Mutating a minibinder against a DUF7718 domain-containing protein

The target was a DUF7718 domain-containing protein from the Microgenomates group.

Target sequence: MGNKSKFRHSKGKNLEKRLLIPVKPNRKIKEEKNETVTRRFYLSDSDRIIYSYEIDQKGVIQKVVDVSYDININGKWITIMRYDSKHGFLHRHMRVSLDNPSDTPTTIGVRKRGKPHSWLTWARKDVSKNFLNYRTGFFKRSKIRDLY

Starting minibinder sequence: MKPKTPKEKKAFDLILKRAKAQGLDKDQISDAQQLYAARNGPEAVKLPNSKGADNKNDPAYQVMLEVEKELA

The predicted pose of the binder on its target:
């Protein structure tokens, strides 16, 4: 049940008081609230993509929140690579190794300046096409062989 | 998820039935169907360094395995 976020219930109720909006009764304000959608796509029984994006009311993708490539090691899912677009550019983060969870971020170049839909598609395709290489590199850096 | 073969359609229907009977939610049903397709579908990929995940505690994975065995 990874799609249910408990933190939506933990939005501070004190913040609700501070965000009181003087709204006229009987008038539905058109809120431009983006919705976050999270999806899973399994590449194998031990490799998956989890990706999240924000859409507007018309279903148009406004932001790539995260595109993660996870591997399963001994029953635990470990993210070894992810993309996000937090600063207006698509960034790739590579986990160094199993023992070193530090990320090494790389800005994906200016040729990836597109709409968020294009970034999401590109990131998902990159993982789908190349996950065996990313997996192999991670195992090498982690000194993992056929241990699982 | 749309099945790509008649065998996948049968598996997905069985997964839906068994998962609902166990109280699994929509996401767990989707996971089980995707896992079946990833292991048994026409685009299944065999990984040279993977013996498969040890997912004994994942009920979606277990439902998928039960259906895989039944349809073997």

All structures and mutational effects described here came from computational prediction, not from measurement.

The first mutant carried Asn55Gln, and its modelled interface improved over the starting design. Asn55, in a binder loop, had hydrogen-bonded to target Asn72, whereas glutamine bonded to the backbone of target Asp45. Its extra methylene probably brought this new partner within reach, although binder Ala53 lost its packing against Asn72. The mutant became the reference, the best design so far and the basis for further mutations.

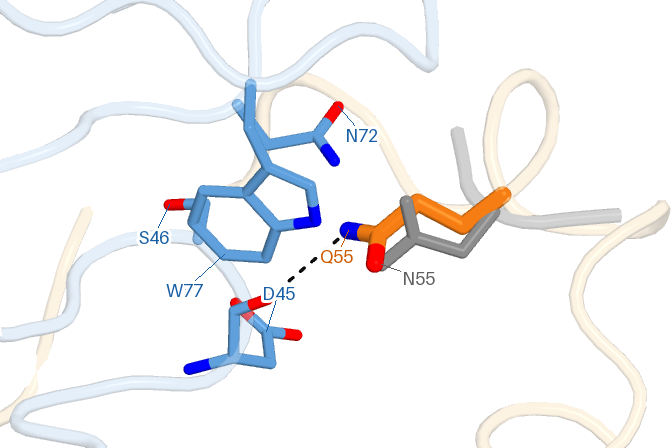
Asn55Gln near target Asp45 and Asn72, with the old binder overlaid on the new pose, the old side chain gray, the new one orange and target residues blue. These views use one predicted model apiece and draw its polar contacts as dashes; the text goes by what most predictions agree on, which may be fewer bonds.

Lys56Ser and Tyr61Trp together were predicted to bind better. In the binder's third helix, tryptophan gave up the tyrosine's hydrogen bond to target Asp45 but still packed against it. Ser56 grazed target Gly75, where lysine had made no lasting contact, and binder Asp31 gained packing on target Arg40. The tyrosine's bond was evidently dispensable, but neither mutation could be credited alone. Both were kept.

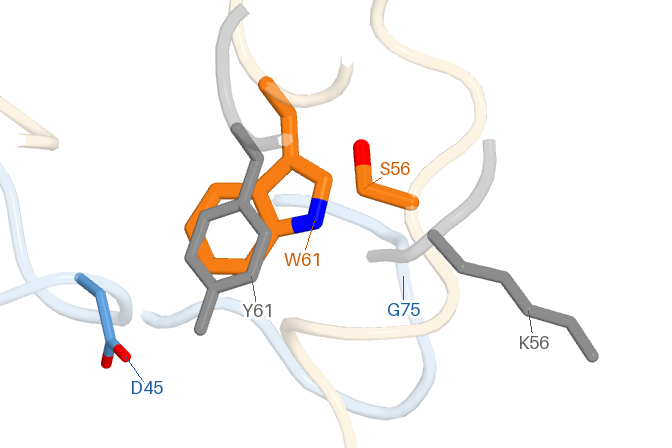
Tyr61Trp and Lys56Ser with target Asp45 and Gly75.

With Asp31Leu, Leu35Phe, Asn49Gln and Ala53Val, predicted binding was far weaker, and no reliable complex emerged. In the binder's second helix, Asp31 had formed a salt bridge with target Arg40, and Leu35 had rested on target Tyr42 and Asp45. Losing that charge pair or crowding this patch could have been responsible, as could the two loop mutations. The reference stood.

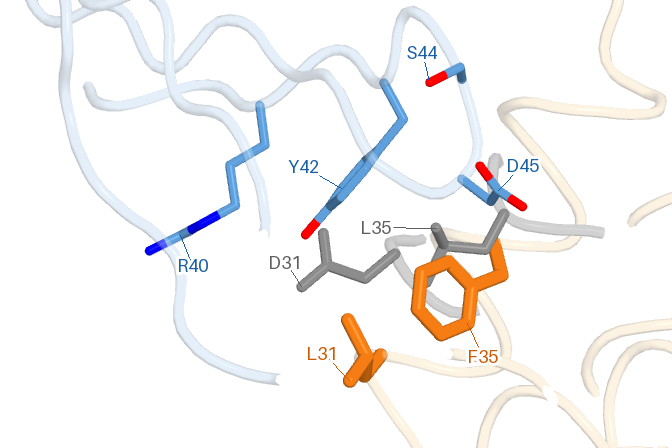
Leu35Phe and Asp31Leu with target Arg40, Tyr42 and Asp45.

The calculation favored Leu65Lys. Neither residue at this third-helix position touched the target consistently, although binder Gln34 gained packing against target Phe41. Lysine generally suits an exposed helix surface, but the contacts offered no direct explanation. The mutation joined the reference.

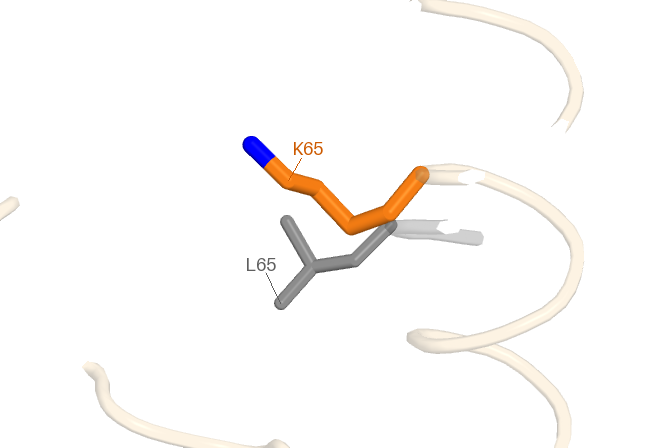
Leu65Lys, with no target residue near enough to show.

Lys51Phe left predicted binding essentially unchanged. The lysine, in the binder loop, had only brushed target Tyr148, while phenylalanine settled against target Ile73, Ile144 and Leu147. Binder Gln55 also gained contact with target Asn72. An aromatic ring suits such hydrophobic neighbors, yet the added contacts brought no net advantage, and the mutation was not adopted.

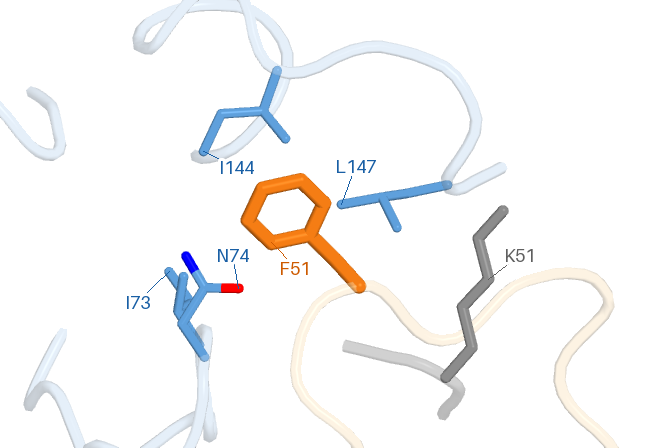
Lys51Phe with target Ile73, Ile144 and Leu147, the old binder overlaid on the new pose.

Gln28Met with Pro48Ala made the modelled interface deteriorate sharply. Binder position 28 had no stable target contact before or after. Pro48 had packed against target Leu147, which alanine scarcely reached. Proline also restricts the backbone, so its removal may have loosened the loop, though the pairing left the cause uncertain. Both were discarded.

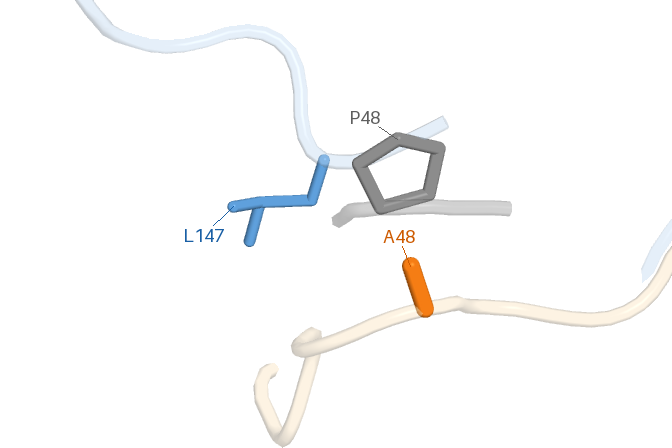
Pro48Ala beside target Leu147, the old binder overlaid on the new pose.

The mutant combining Arg39Asp and Leu47Tyr was strongly disfavored, and could not be placed on the target with confidence. Binder Arg39 had formed a salt bridge with target Asp45, so aspartate would replace attraction with repulsion. Binder Leu47 had lain against Leu132 and Arg135 on a target helix, where tyrosine might have been too bulky. Neither was retained.

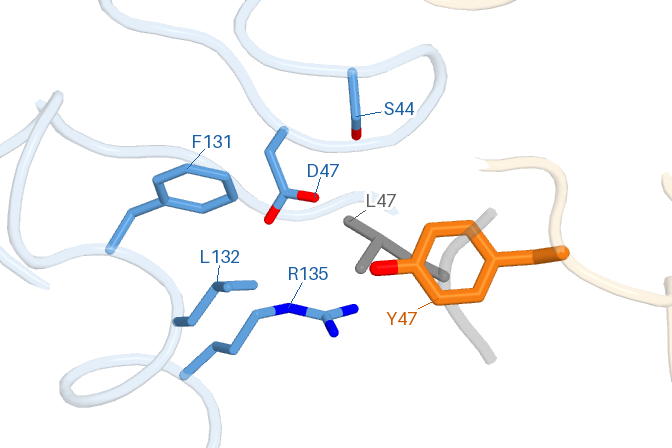
Leu47Tyr near target Leu132 and Arg135, the mutant overlaid on the reference pose.

Leu35Met plus Ser50Arg was predicted to bind much worse. Methionine kept the leucine's packing on target Tyr42 but not on Asp45. In the loop, Ser50 had hydrogen-bonded to target Asp45, whereas arginine ended up near target Arg135. A lost bond and adjacent positive charges plausibly contributed, and the reference stayed as it was.

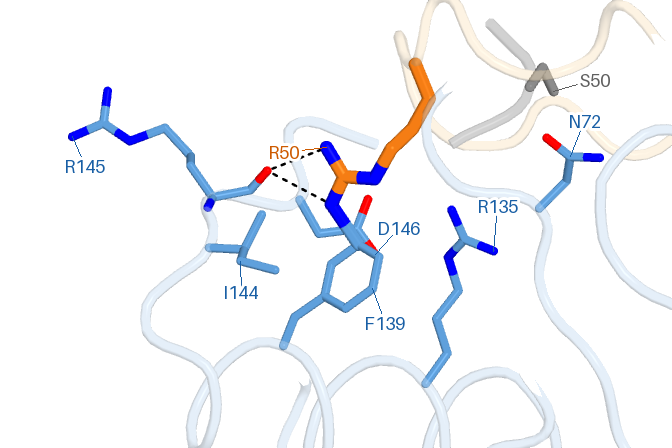
Ser50Arg near target Arg135 and Phe139, the old binder overlaid on the new pose.

Gln34Met on its own weakened predicted binding greatly. From the binder's second helix, glutamine had hydrogen-bonded to the backbone of Arg40 and Tyr42 in a target strand. Methionine still packed against those residues, but it has no amide to donate and accept such bonds. Packing apparently could not substitute for pairing with the strand's backbone, so Gln34 remained.

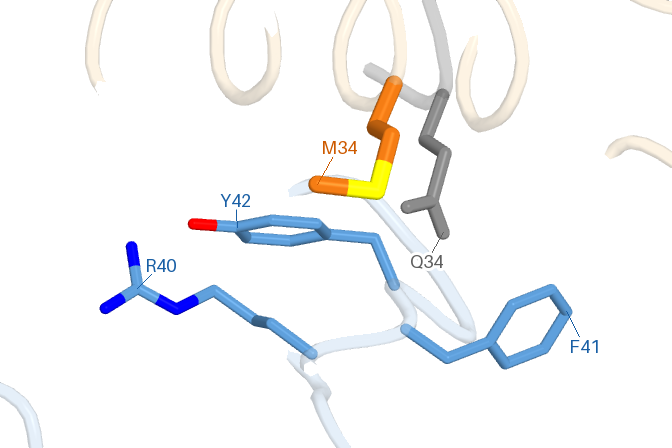
Gln34Met against target Arg40, Phe41 and Tyr42.

Under Arg39Glu, the modelled interface deteriorated severely, with no dependable pose. The mutation removed the salt bridge to target Asp45 and put a negative charge in its place. Reversing this charge was damaging by itself, suggesting that Arg39Asp could have sufficed to undermine the earlier double mutant. Arginine was kept.

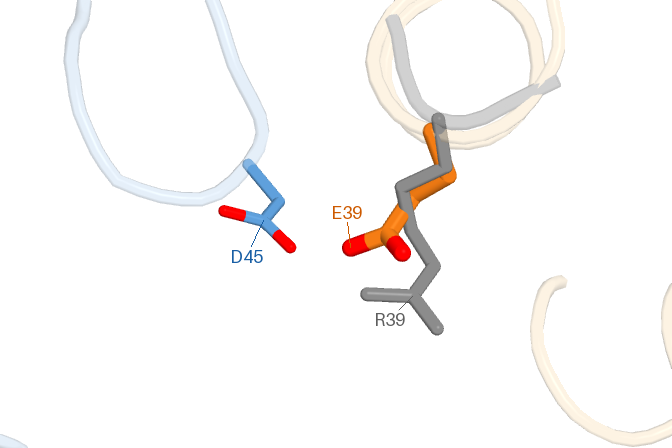
Arg39Glu near target Asp45, the mutant overlaid on the reference pose.

Leu35Met, Leu47Asn, Lys51Glu and Ala53Phe were heavily disfavored as a group, and the complex became too uncertain to assign contacts. The reference had used Leu35 against target Tyr42, Leu47 against target Leu132, and Ala53 against target Ser46 and Asn72. Polar asparagine would be a poor replacement for leucine packing, but the effects could not be separated. None was carried forward.

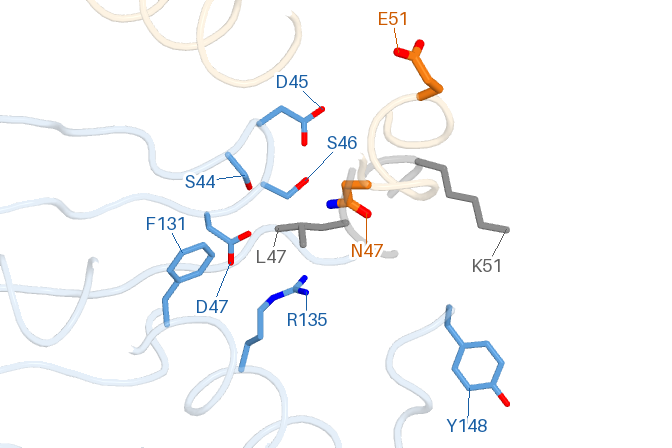
Leu47Asn and Lys51Glu near target Phe131, Arg135 and Tyr148, the mutant overlaid on the reference pose.

Predicted binding was weaker with Leu47Lys and Ser50Thr. Lysine abandoned the leucine's contacts with target Leu132 and Arg135, instead forming a salt bridge with target Asp45 and packing on Tyr148. Threonine, despite its hydroxyl, did not preserve the serine's hydrogen bond to Asp45. The new charge pair seemingly failed to offset these losses, and both mutations were dropped.

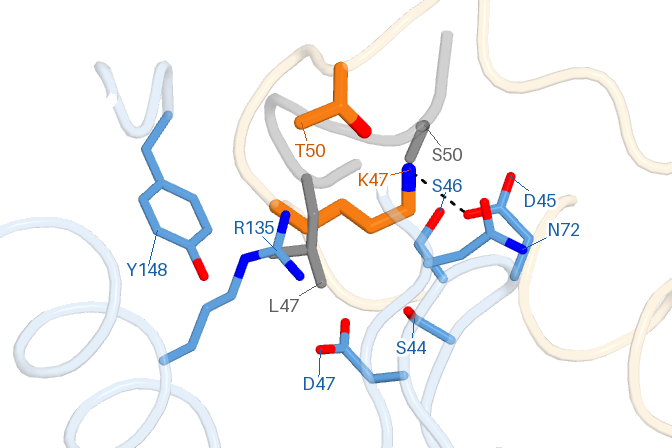
Leu47Lys and Ser50Thr with target Asp45, Arg135 and Tyr148.

Tyr36Trp, Val45Ile, Lys51Phe and Gly52Asn together improved the modelled interface. Phe51 nestled among target Ile73, Phe139 and Ile144. Asn52 lightly touched target Asn74 and Gly75, losing the glycine's backbone hydrogen bond to Gly75, and binder Gln34 stopped packing on target Phe41. Binder positions 36 and 45 made no persistent contact before or after. Because Lys51Phe alone had been neutral, the gain presumably needed at least one companion mutation, perhaps to reposition the loop. All four entered the reference.

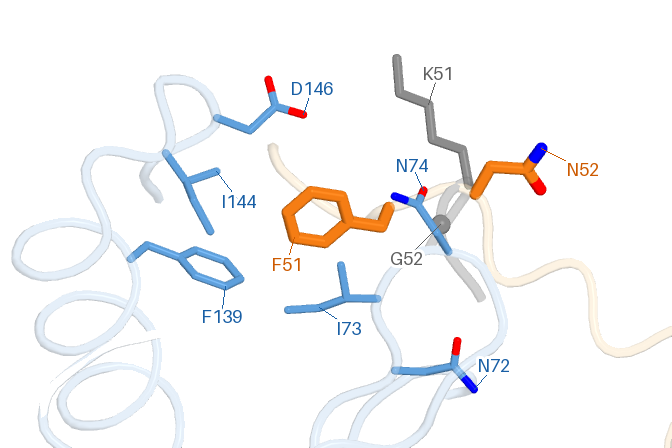
Lys51Phe and Gly52Asn with target Ile73, Asn74, Phe139 and Ile144, the old binder overlaid on the new pose.

A mutant bearing Asn49Asp, Phe51Lys, Ala53Phe and Trp61Tyr was predicted to bind far worse, and its pose shifted. Asn49 had packed on target Phe139 and made a backbone hydrogen bond with target Arg135, while aspartate sat near the like charge of target Asp45. Lys51 lost the ring's hydrophobic contacts, Tyr61 hardly touched Asp45, and binder Leu47 left target Leu132. New packing by binder Phe53 around target Ser46, and by binder Ile45 on target Phe131, apparently did not compensate. The reference was unchanged.

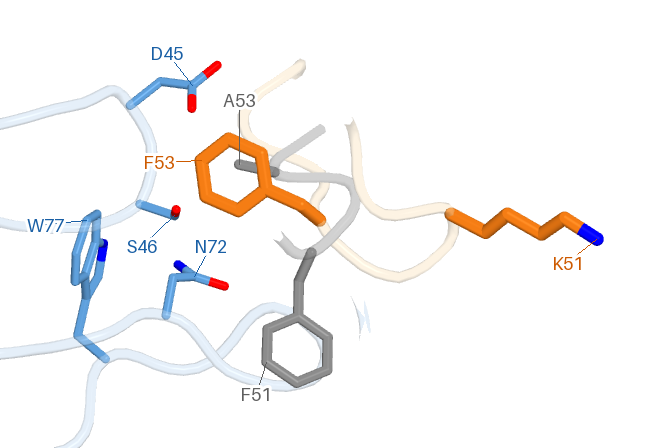
Phe51Lys and Ala53Phe with target Asp45, Ser46 and Asn72, the old binder overlaid on the new pose.

The calculation disfavored the combination of Leu35Ile, Phe51Tyr, Ala53Thr and Gln55Leu. Isoleucine preserved the leucine's contacts, but Tyr51 exchanged target Ile73 and Ile144 for Arg135 and Leu147, keeping Phe139. Thr53 lost the alanine's contact with target Asn72, and nonpolar Leu55 could not repeat the glutamine's bond to the target Asp45 backbone. The loop mutations seemed the likelier cause, and the set was rejected.

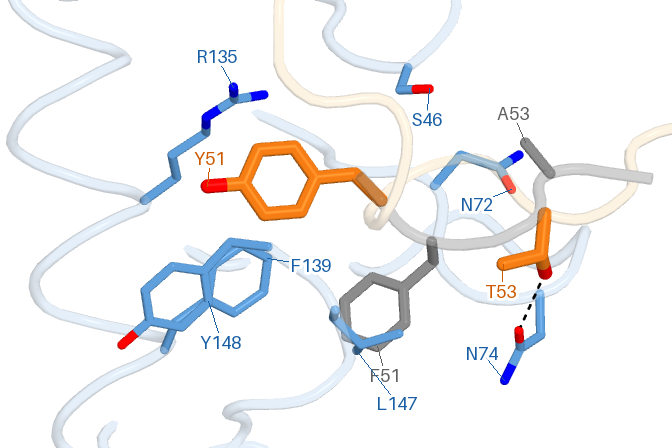
Phe51Tyr and Ala53Thr with target Asn72, Arg135, Phe139 and Leu147.

Asp27Pro, Leu35Pro, Leu47Ala and Asn49Val gave much weaker predicted binding and no trustworthy pose. Prolines, which lack a backbone NH, may have distorted the binder's second helix, particularly at position 35 facing target Tyr42. The other mutations altered residues that had gripped target Leu132, Arg135 and Phe139. No single cause could be identified, and none of the mutations was kept.

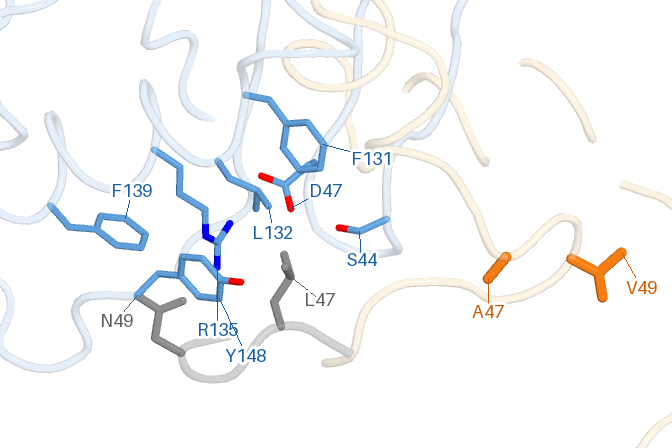
Asn49Val and Leu47Ala near target Leu132, Arg135 and Phe139, the mutant overlaid on the reference pose.

Ala38Leu caused a large deterioration of the modelled interface. The alanine, in the second helix, had packed against target Ser44. Leucine also reached target Tyr42 and Leu43, but binder Gln34 lost its hydrogen bond to the target Arg40 backbone. The larger side chain probably pushed the helix out of position, and alanine was retained.

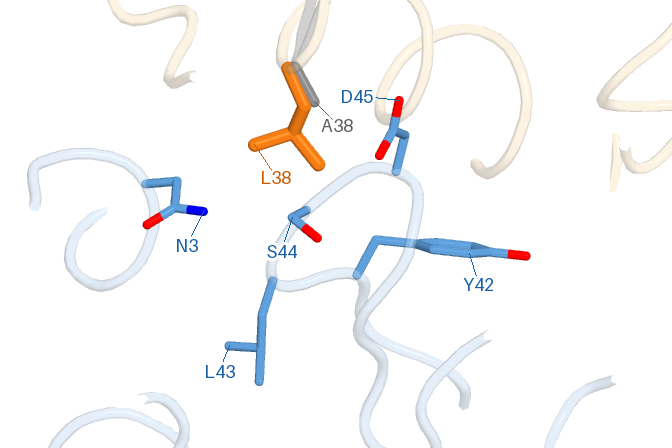
Ala38Leu with target Tyr42, Leu43 and Ser44, the old binder overlaid on the new pose.

The best design overall carried Tyr36Trp, Val45Ile, Lys51Phe, Gly52Asn, Asn55Gln, Lys56Ser, Tyr61Trp and Leu65Lys. It was predicted to bind far better than the starting design, with a confidently modelled interface.

Final sequence: MKPKTPKEKKAFDLILKRAKAQGLDKDQISDAQQLWAARNGPEAIKLPNSFNADQSNDPAWQVMKEVEKELA

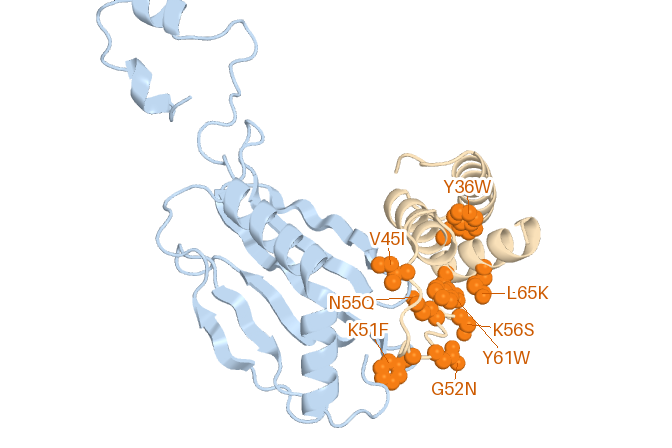
The whole final complex, with the target pale blue, the binder pale orange and side chains that differ from the start as orange spheres.

The predictions favored a binder helix lying closely along the target from Arg40 to Asp45. Single mutations gave the clearest guidance: an amide at binder position 34 to bond with the strand's backbone, a small residue at 38 against target Ser44, and arginine at 39 opposite target Asp45. Glutamine was preferred to asparagine at 55, where it reached the Asp45 backbone.

Other preferences rested on combined mutations and were less certain. On the binder, they included Asp31 opposite target Arg40, Leu35 on target Tyr42 and Trp61 on target Asp45. The favored loop kept Pro48, Ser50 and a small Ala53, set Leu47 and Asn49 against the target helix around Arg135, and placed Phe51 among target Ile73, Phe139 and Ile144.

The calculations argued against negative charge near target Asp45, added bulk at 38, and trading the hydrogen bonds at 34 for hydrophobic packing. More tentatively, they also disfavored positive charge at 50, near target Arg135, and prolines in the contacting helix.